# Nanobody substitutions against a dinitrogenase iron-molybdenum cofactor biosynthesis protein

The target was the dinitrogenase iron-molybdenum cofactor biosynthesis protein from Synergistales.

Target sequence: MRSYIAVPSDGRSEGDPVSERFARASYFLLFDEEGTLQQVIENKAKEAGHGAGGRAVQELSRQGVSVVLAPRVGPKAQGALDAAGIKFSEVTLPITCERAVREYIKQRS

Starting nanobody (numbered sequentially along the chain): QVQLQESGGGLVQAGGSLRLSCAVSGITFSRYAFYWYRQAPGKQRELVAIISSVGLTAYADSAKGRFTISRDNTKNTVYLQMDNLKPEDTAVYYCNAEHSSYGYWGQGTQVTVSS

A model of the two together, with the target as the first chain:
């Protein structure tokens, strides 16, 4: 089973910027362990009045995400990530989704 | 043959404005994301602004509210409008193009902001 790296973005392409917001981003871009974009998920939780972060994490967990790359996550989203066993790795903006993933993969080797 | 040619740099007083241009040839312009980087003497090159192939933008904190990146797909040109310039904005500014791990760099244009 593949393990995905999720990146929030307001665009659908790996060349689009990483979103400043995790829970309110339009999309999550799912990359494989080689840094190849495999899926683009619309973030339907972004419109929730409350609990958007937890709902987003629940969907990412369902999709097999093992790590989230974002500039920050809120405390409720962090708790949900911890409970789901999903790692959070901080990204310094601005950066494109593909560059963020490339740097993450380079660092863990 | 791919070419990225920056222009519009020069000497300007603090508080002034400059508009940088990056004329692009030899690629399918609309498929590329574009970047402005800058490098001051003795410092590392830093990313200033991003514009994606679909026009989504992002900025470094130092540029937010003062700089605007834009693109014109009919002229194959990327712009950086720089307002309220400060001496710390003095640097060589570089245009960079990227698509699916293919990347190209311009030669840079000098921006010098005097007090």
């Amino acid at each position: 089973m593949r393990s995905y790296i999720a990146v929030p973005s307001d665009g659908r392409s790996e060349g689009d910027p990483v979103s400043e917001r995790f829970a309110r981003a339009s999309y999550f871009l799912l990359f494989d362990e080689e840094g190849t974009l495999q899926q683009v998920i619309e973030n339907k939780a972004k419109e929730a009045g409350h609990g958007a972060g937890g709902r987003a994490v629940q969907e990412l967990s369902r999709q097999g995400v093992s790590v989230v790359l974002a500039p920050r996550v809120g405390p409720k989203a962090q708790g949900a990530l911890d409970a789901a066993g999903i790692k959070f790795s901080e990204v310094t903006l601005p950066i494109t989704c593909e560059r963020a993933v490339r740097e993450y993969i380079k660092q863990r080797s | 043959q791919v070419q990225l040619q920056e222009s519009g740099g020069g000497l300007v007083q603090a508080g002034g404005s400059l508009r940088l241009s990056c004329a692009v040839s030899g690629i399918t312009f609309s498929r590329y994301a574009f970047y402005w980087y800058r490098q001051a003497p003795g410092k590392q090159r830093e990313l200033v602004a991003i514009i994606s192939s679909v026009g989504l933008t992002a900025y470094a904190d130092s540029a937010k509210g003062r700089f605007t990146i834009s693109r014109d797909n009919t002229k194959n040109t990327v712009y950086l409008q720089m307002d309220n310039l400060k001496p710390e904005d003095t640097a060589v500014y570089y245009c960079n193009a990227e698509h699916s791990s293919y990347g190209y760099w311009g030669q840079g244009t000098q921006v010098t902001v005097s007090s």

All structures and binding changes here were computed predictions, not laboratory measurements.

## 1. Mutant E98Q

E98Q, in the binder's CDR3, had a negative predicted effect. Glutamine kept the size of glutamate while removing its charge. Neither the mutant nor the starting nanobody could be placed reliably on the target, so no specific contact explained the difference. The starting sequence remained the working design.

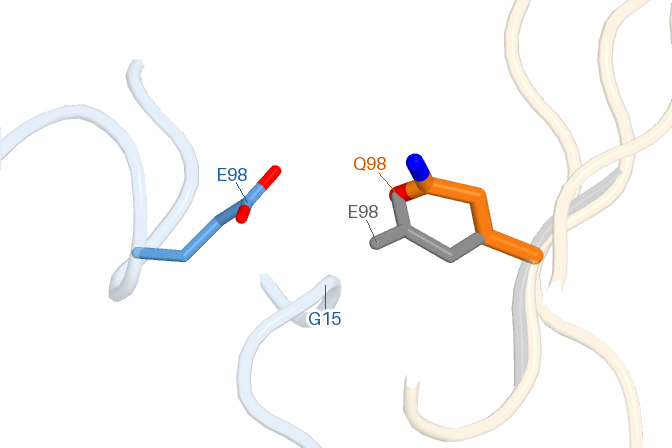
E98Q is shown with the old binder laid onto the new pose, the old side chain in gray, the new one in orange, and target Gly15 and Glu98 in blue. Only one of the repeated predictions is pictured each time, with dashes for its possible hydrogen bonds; the text follows the consensus of the predictions, so the two can differ.

## 2. Mutant L56M

For L56M, in CDR2, the predicted effect was neutral. A branched hydrophobic side chain gave way to a more flexible one of similar volume. The binding mode was uncertain with either, and the working design kept Leu56.

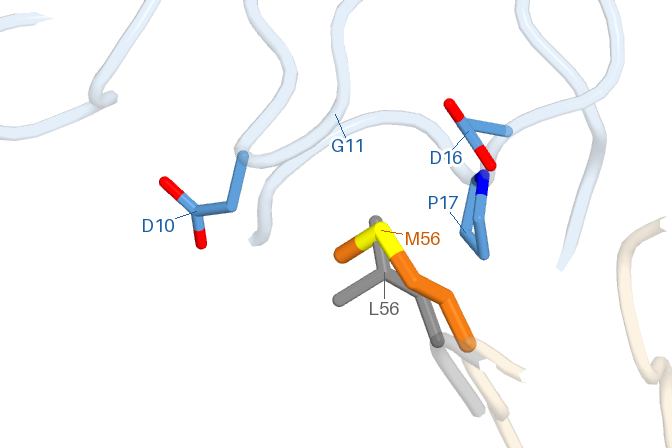
L56M is shown with target Asp10, Gly11, Asp16 and Pro17.

## 3. Mutant S101V

The CDR3 substitution S101V came out negative in the prediction and was dropped. It replaced a small polar side chain with a branched, nonpolar one. With no dependable interface before or after, the cause remained unclear.

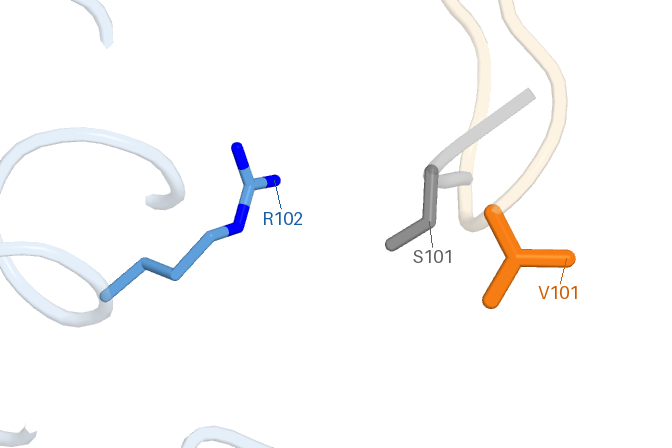
S101V is shown with target Arg102.

## 4. Mutant E98K

Reversing a CDR3 charge with E98K had a negative predicted effect, and the binding mode stayed unresolved. Since both glutamine and lysine fared worse than binder Glu98, the acidic group seemed useful, though no trustworthy contact showed why. The glutamate stayed.

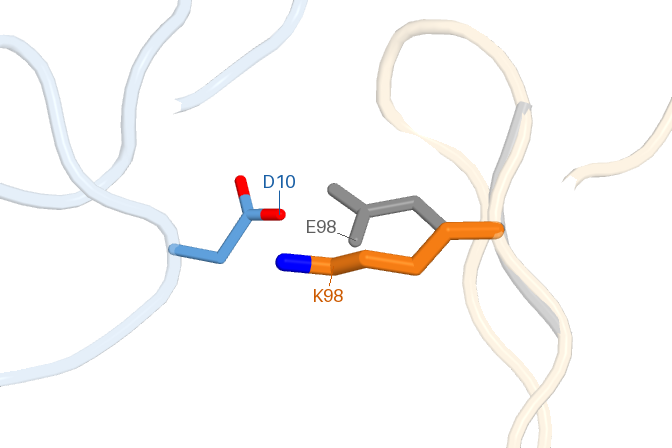
E98K is shown with target Asp10, the old binder having been laid onto the new pose.

## 5. Mutant Y35W

The predicted effect of Y35W, in CDR1, was negative. Tryptophan enlarged the aromatic side chain and removed its hydroxyl, but neither complex was certain enough to show which change mattered. The binder kept Tyr35.

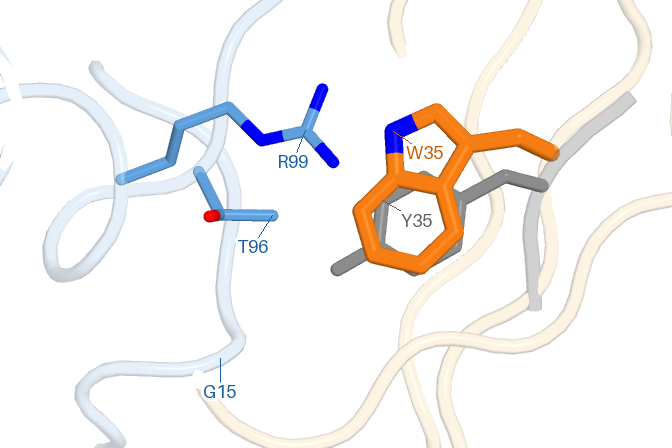
Y35W is shown with target Gly15, Thr96 and Arg99.

## 6. Mutant A58S

A58S, in CDR2, had a strongly positive predicted effect, and this mutant became the working design. With alanine the nanobody had no well-defined placement, whereas Ser58 now rested against target loop residues Pro17 and Pro94.

These prolines are far apart in sequence but belonged to the same surface patch. Serine may have filled the space beside them better while remaining small. No hydrogen bond from its hydroxyl to the target appeared, so the contacts only partly explained such a large gain.

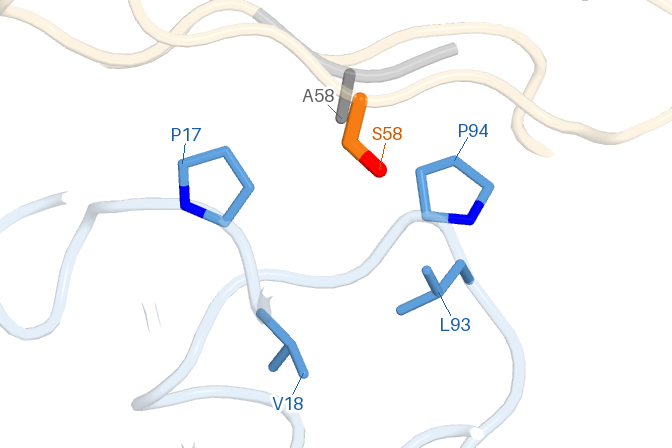
A58S is shown with target Pro17, Val18, Leu93 and Pro94.

## 7. Mutant Y35E

Adding Y35E in CDR1 left predicted binding about unchanged. Binder Tyr35 had lain against target Thr96 and Arg99, and the new glutamate formed a salt bridge with that arginine. Meanwhile, binder Glu98 lost its own bridge to target Arg99. One ion pair apparently replaced another for no net benefit, and the substitution was not kept.

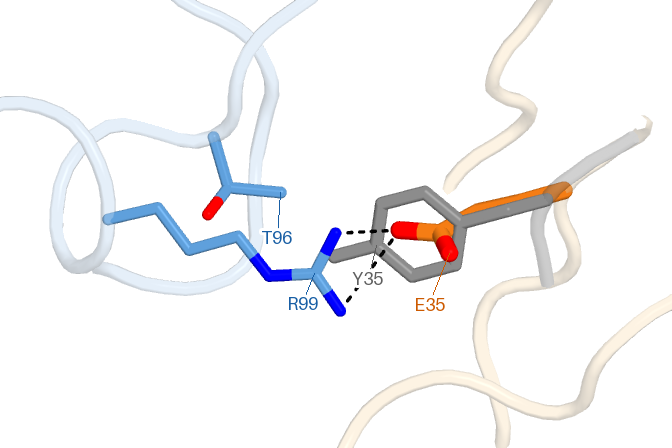
Y35E is shown with target Thr96 and Arg99.

## 8. Mutant E98Y

With E98Y in CDR3, the predicted effect was strongly negative. In the working design, binder Glu98 formed salt bridges with target Arg99 and Arg102, while the mutant had no reliable binding mode. A bulky, neutral tyrosine could not offer the same charge pairing, which probably explained the loss. Glu98 was retained.

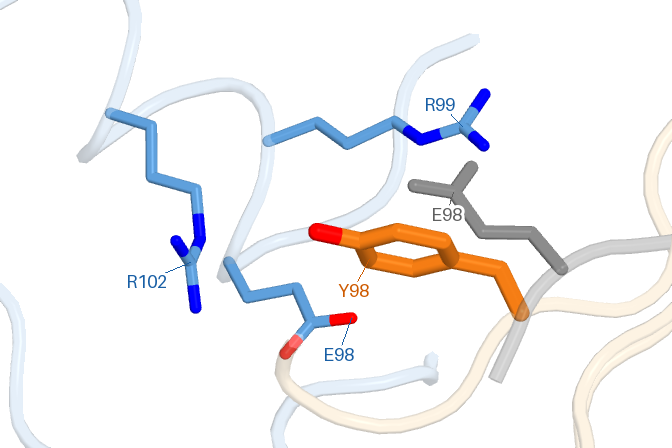
Binder E98Y is shown with the target's Glu98, Arg99 and Arg102.

## 9. Mutant L56H

L56H, in CDR2, produced a large negative predicted effect and was discarded. Binder Leu56 had nestled against target Asp10, Asp16 and Pro17, but with histidine the interface became uncertain. Despite the nearby acids, this spot seemed to suit an aliphatic side chain against the proline ring better than a polar imidazole.

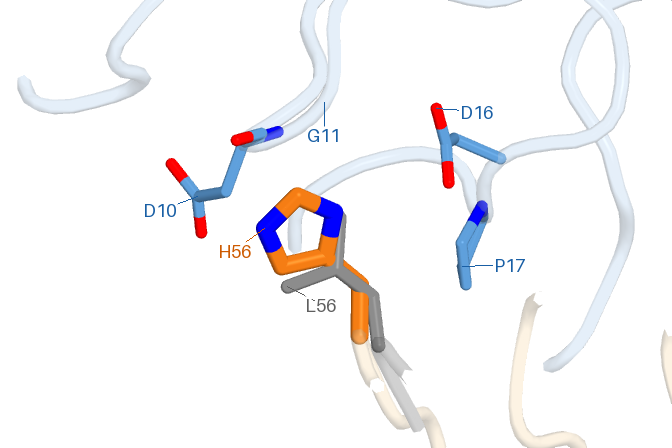
L56H is shown with target Asp10, Gly11, Asp16 and Pro17.

## 10. Mutant L56Y/E98Q

Together, L56Y/E98Q in CDR2 and CDR3 had a strongly negative predicted effect, and neither was carried forward. The pair removed the leucine contacting target Asp10, Asp16 and Pro17, along with the charge that paired with target Arg99 and Arg102. No convincing placement remained. E98Q had been unfavorable in the starting nanobody, but the share due to each substitution here could not be separated.

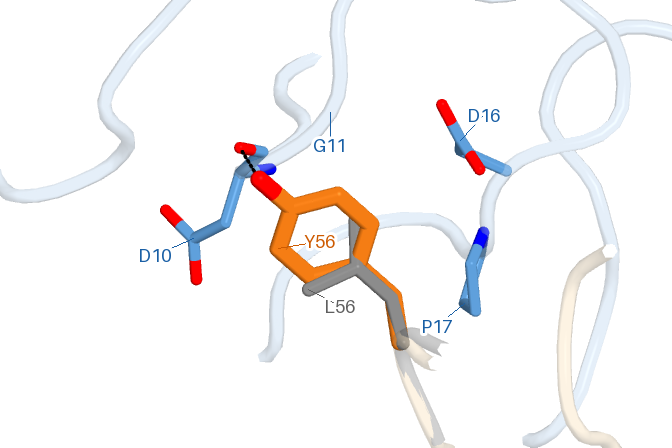
L56Y, from the double mutant, is shown with target Asp10, Gly11, Asp16 and Pro17.

## 11. Mutant S53V/Y59M

The CDR2 pair S53V/Y59M had a positive predicted effect, and both joined A58S in the working design. Binder position 53 made no consistent target contact as either serine or valine. Binder Tyr59 had only grazed target Pro94, and Met59 lightly brushed both Leu93 and Pro94.

A flexible, nonpolar methionine may have suited that hydrophobic edge, or valine may have influenced the loop's shape. Such faint contacts explained little, and neither substitution was tested alone.

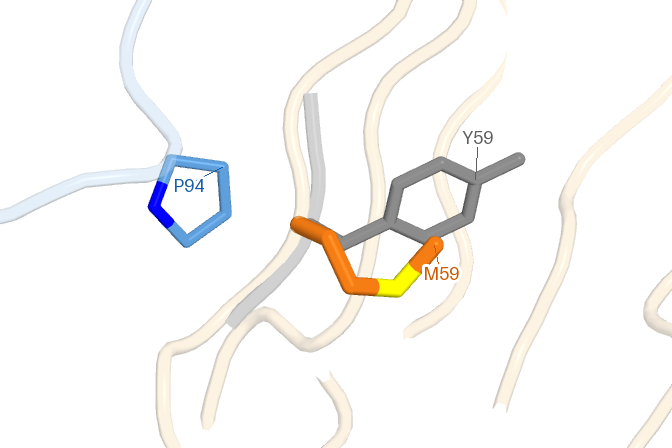
Y59M, from the double mutant, is shown with target Pro94.

## 12. Mutant Y35H/L56R

For Y35H/L56R, in CDR1 and CDR2, the prediction was strongly negative, so the working design stood. Binder Tyr35 had made glancing contact with target Thr96 and Arg99, while Leu56 sat against target Asp10, Asp16 and Pro17. The mutant could not be positioned with any certainty. Arginine might seem a natural partner for those aspartates, but it may have fitted less well than leucine, and His35 could also have contributed to the loss.

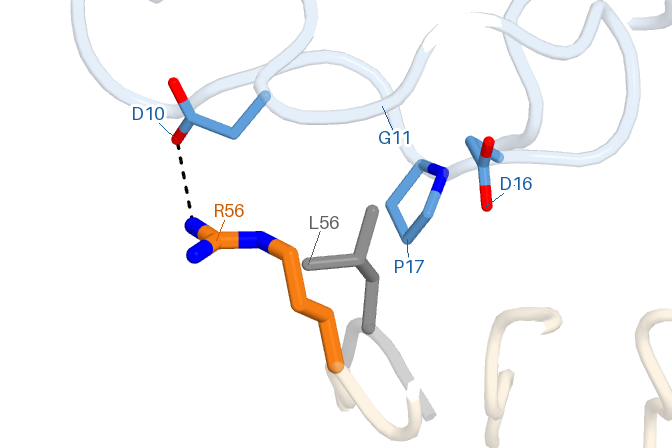
L56R, from the double mutant, is shown with target Asp10, Gly11, Asp16 and Pro17.

## 13. Mutant L56H

L56H, now in the working design carrying S53V/A58S/Y59M, again had a strongly negative predicted effect. The leucine's contacts with target Asp10, Asp16 and Pro17 gave way to an unresolved interface. The nearby CDR2 changes had apparently made histidine no more acceptable, and Leu56 stayed.

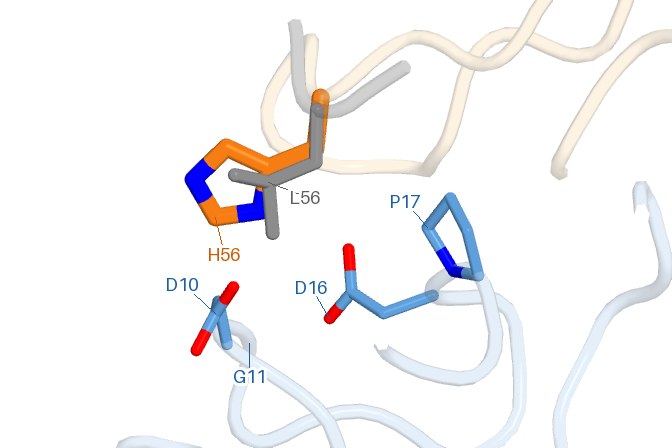
L56H is shown with target residues Asp10, Gly11, Asp16 and Pro17.

## 14. Mutant S52T

The predicted effect of S52T, in CDR2, was large and negative. Binder Ser52 had sat against target Asp16 and hydrogen-bonded to it, whereas the mutant lacked a dependable binding mode. Threonine retains a hydroxyl, so its extra methyl group may have crowded the site or turned the hydroxyl away from the carboxylate. Serine was kept.

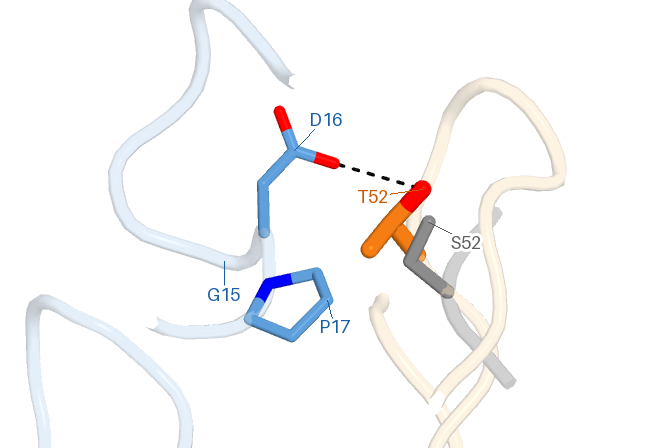
S52T is shown with target Gly15, Asp16 and Pro17.

## 15. Mutant E98Y

Repeated in the updated working design, E98Y was once more strongly negative in the prediction and was dropped. Here binder Glu98 had been bridging to target Arg99, and tyrosine left the complex poorly defined. Along with the glutamine and lysine results, this suggested a preference for negative charge at this CDR3 position.

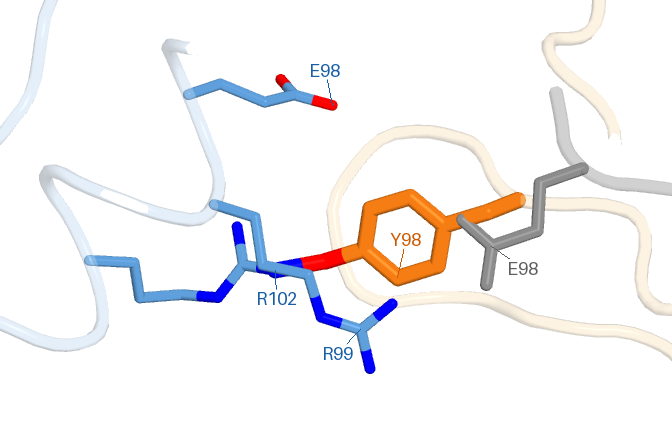
Binder E98Y is shown with target residues Glu98, Arg99 and Arg102.

## 16. Mutant A33I

A33I, in CDR1, gave a large positive predicted effect and entered the working design. Binder Ala33 had made no persistent contact, while the longer isoleucine reached target Gly15. Glycine has no side chain to shield its backbone, so isoleucine plausibly filled a gap over that part of the loop.

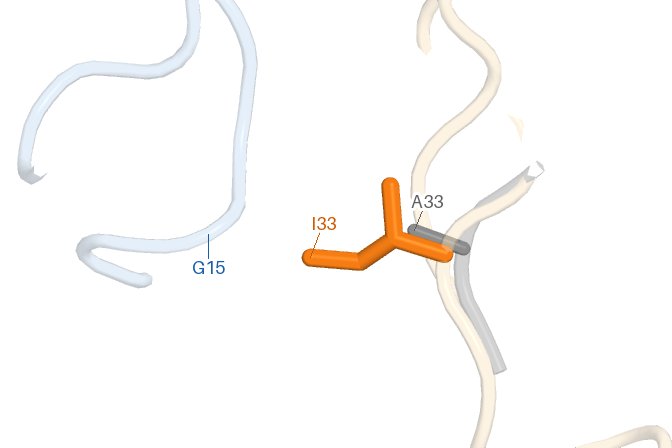
A33I is shown with target Gly15.

## 17. Mutant I33E

At the same CDR1 position, I33E had a strongly negative predicted effect, and isoleucine was retained. Glutamate still contacted target Gly15, but it brought a negative charge close to the target's own Glu98. Binder Tyr35 also lost its hydrogen bond to target Arg99. Reaching the glycine was evidently not enough, and charge repulsion together with the lost bond probably accounted for the drop.

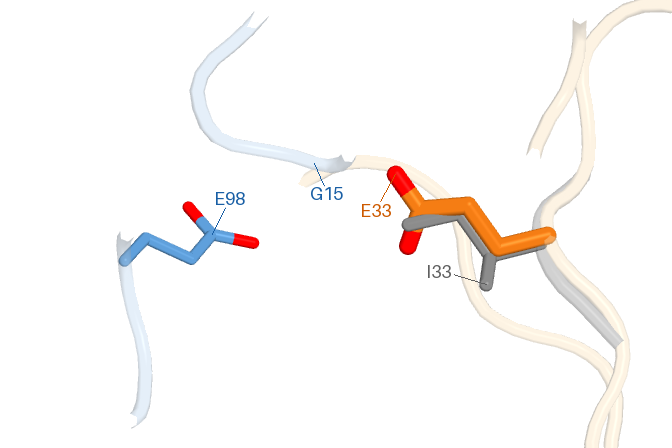
I33E is shown with target Gly15 and Glu98.

## The resulting design and what the predictions favor

The best design overall carried A33I/S53V/A58S/Y59M. Its predicted binding was far better than that of the starting nanobody, and its interface was modelled with confidence.

Final sequence: QVQLQESGGGLVQAGGSLRLSCAVSGITFSRYIFYWYRQAPGKQRELVAIISVVGLTSMADSAKGRFTISRDNTKNTVYLQMDNLKPEDTAVYYCNAEHSSYGYWGQGTQVTVSS

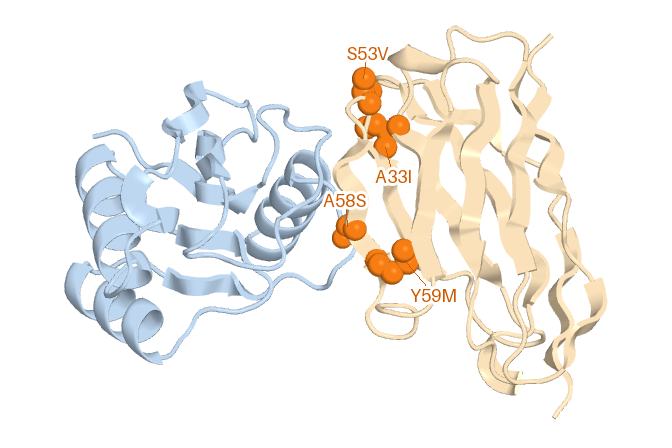
The whole final complex is shown with the target in pale blue, the binder in pale orange, and side chains that differ from the start as orange spheres.

Against the target loop spanning Asp10 to Pro17, the predictions favored aliphatic side chains alongside small serines. Binder Ile33 covered target Gly15, Leu56 lay across Asp10, Asp16 and Pro17, Ser52 hydrogen-bonded to Asp16, and Ser58 met both Pro17 and Pro94. Binder Val53 and Met59 were supported only as a pair.

At the target helix, the favored arrangement was an acid and hydrogen-bonding groups around Arg99. Binder Glu98 supplied the salt bridge, while Tyr35 and framework Tyr37 supplied hydrogen bonds. Glutamate at binder position 35 was tolerated when tried but added nothing.

Elsewhere, binder Ile50 contacted target Pro94, Ile95 and Thr96, framework Leu47 met target Pro94, and framework Lys64 formed a salt bridge with target Glu20. Like Tyr37, these binder residues were never varied, so their importance was inferred from contacts alone.

The predictions argued against an acid at binder position 33, threonine at 52, histidine at 56, and loss of the negative charge at 98. Tyrosine and arginine at 56 also fared poorly, though they were tried only in double mutants, and tryptophan at 35 and valine at 101 were unfavorable in the starting nanobody.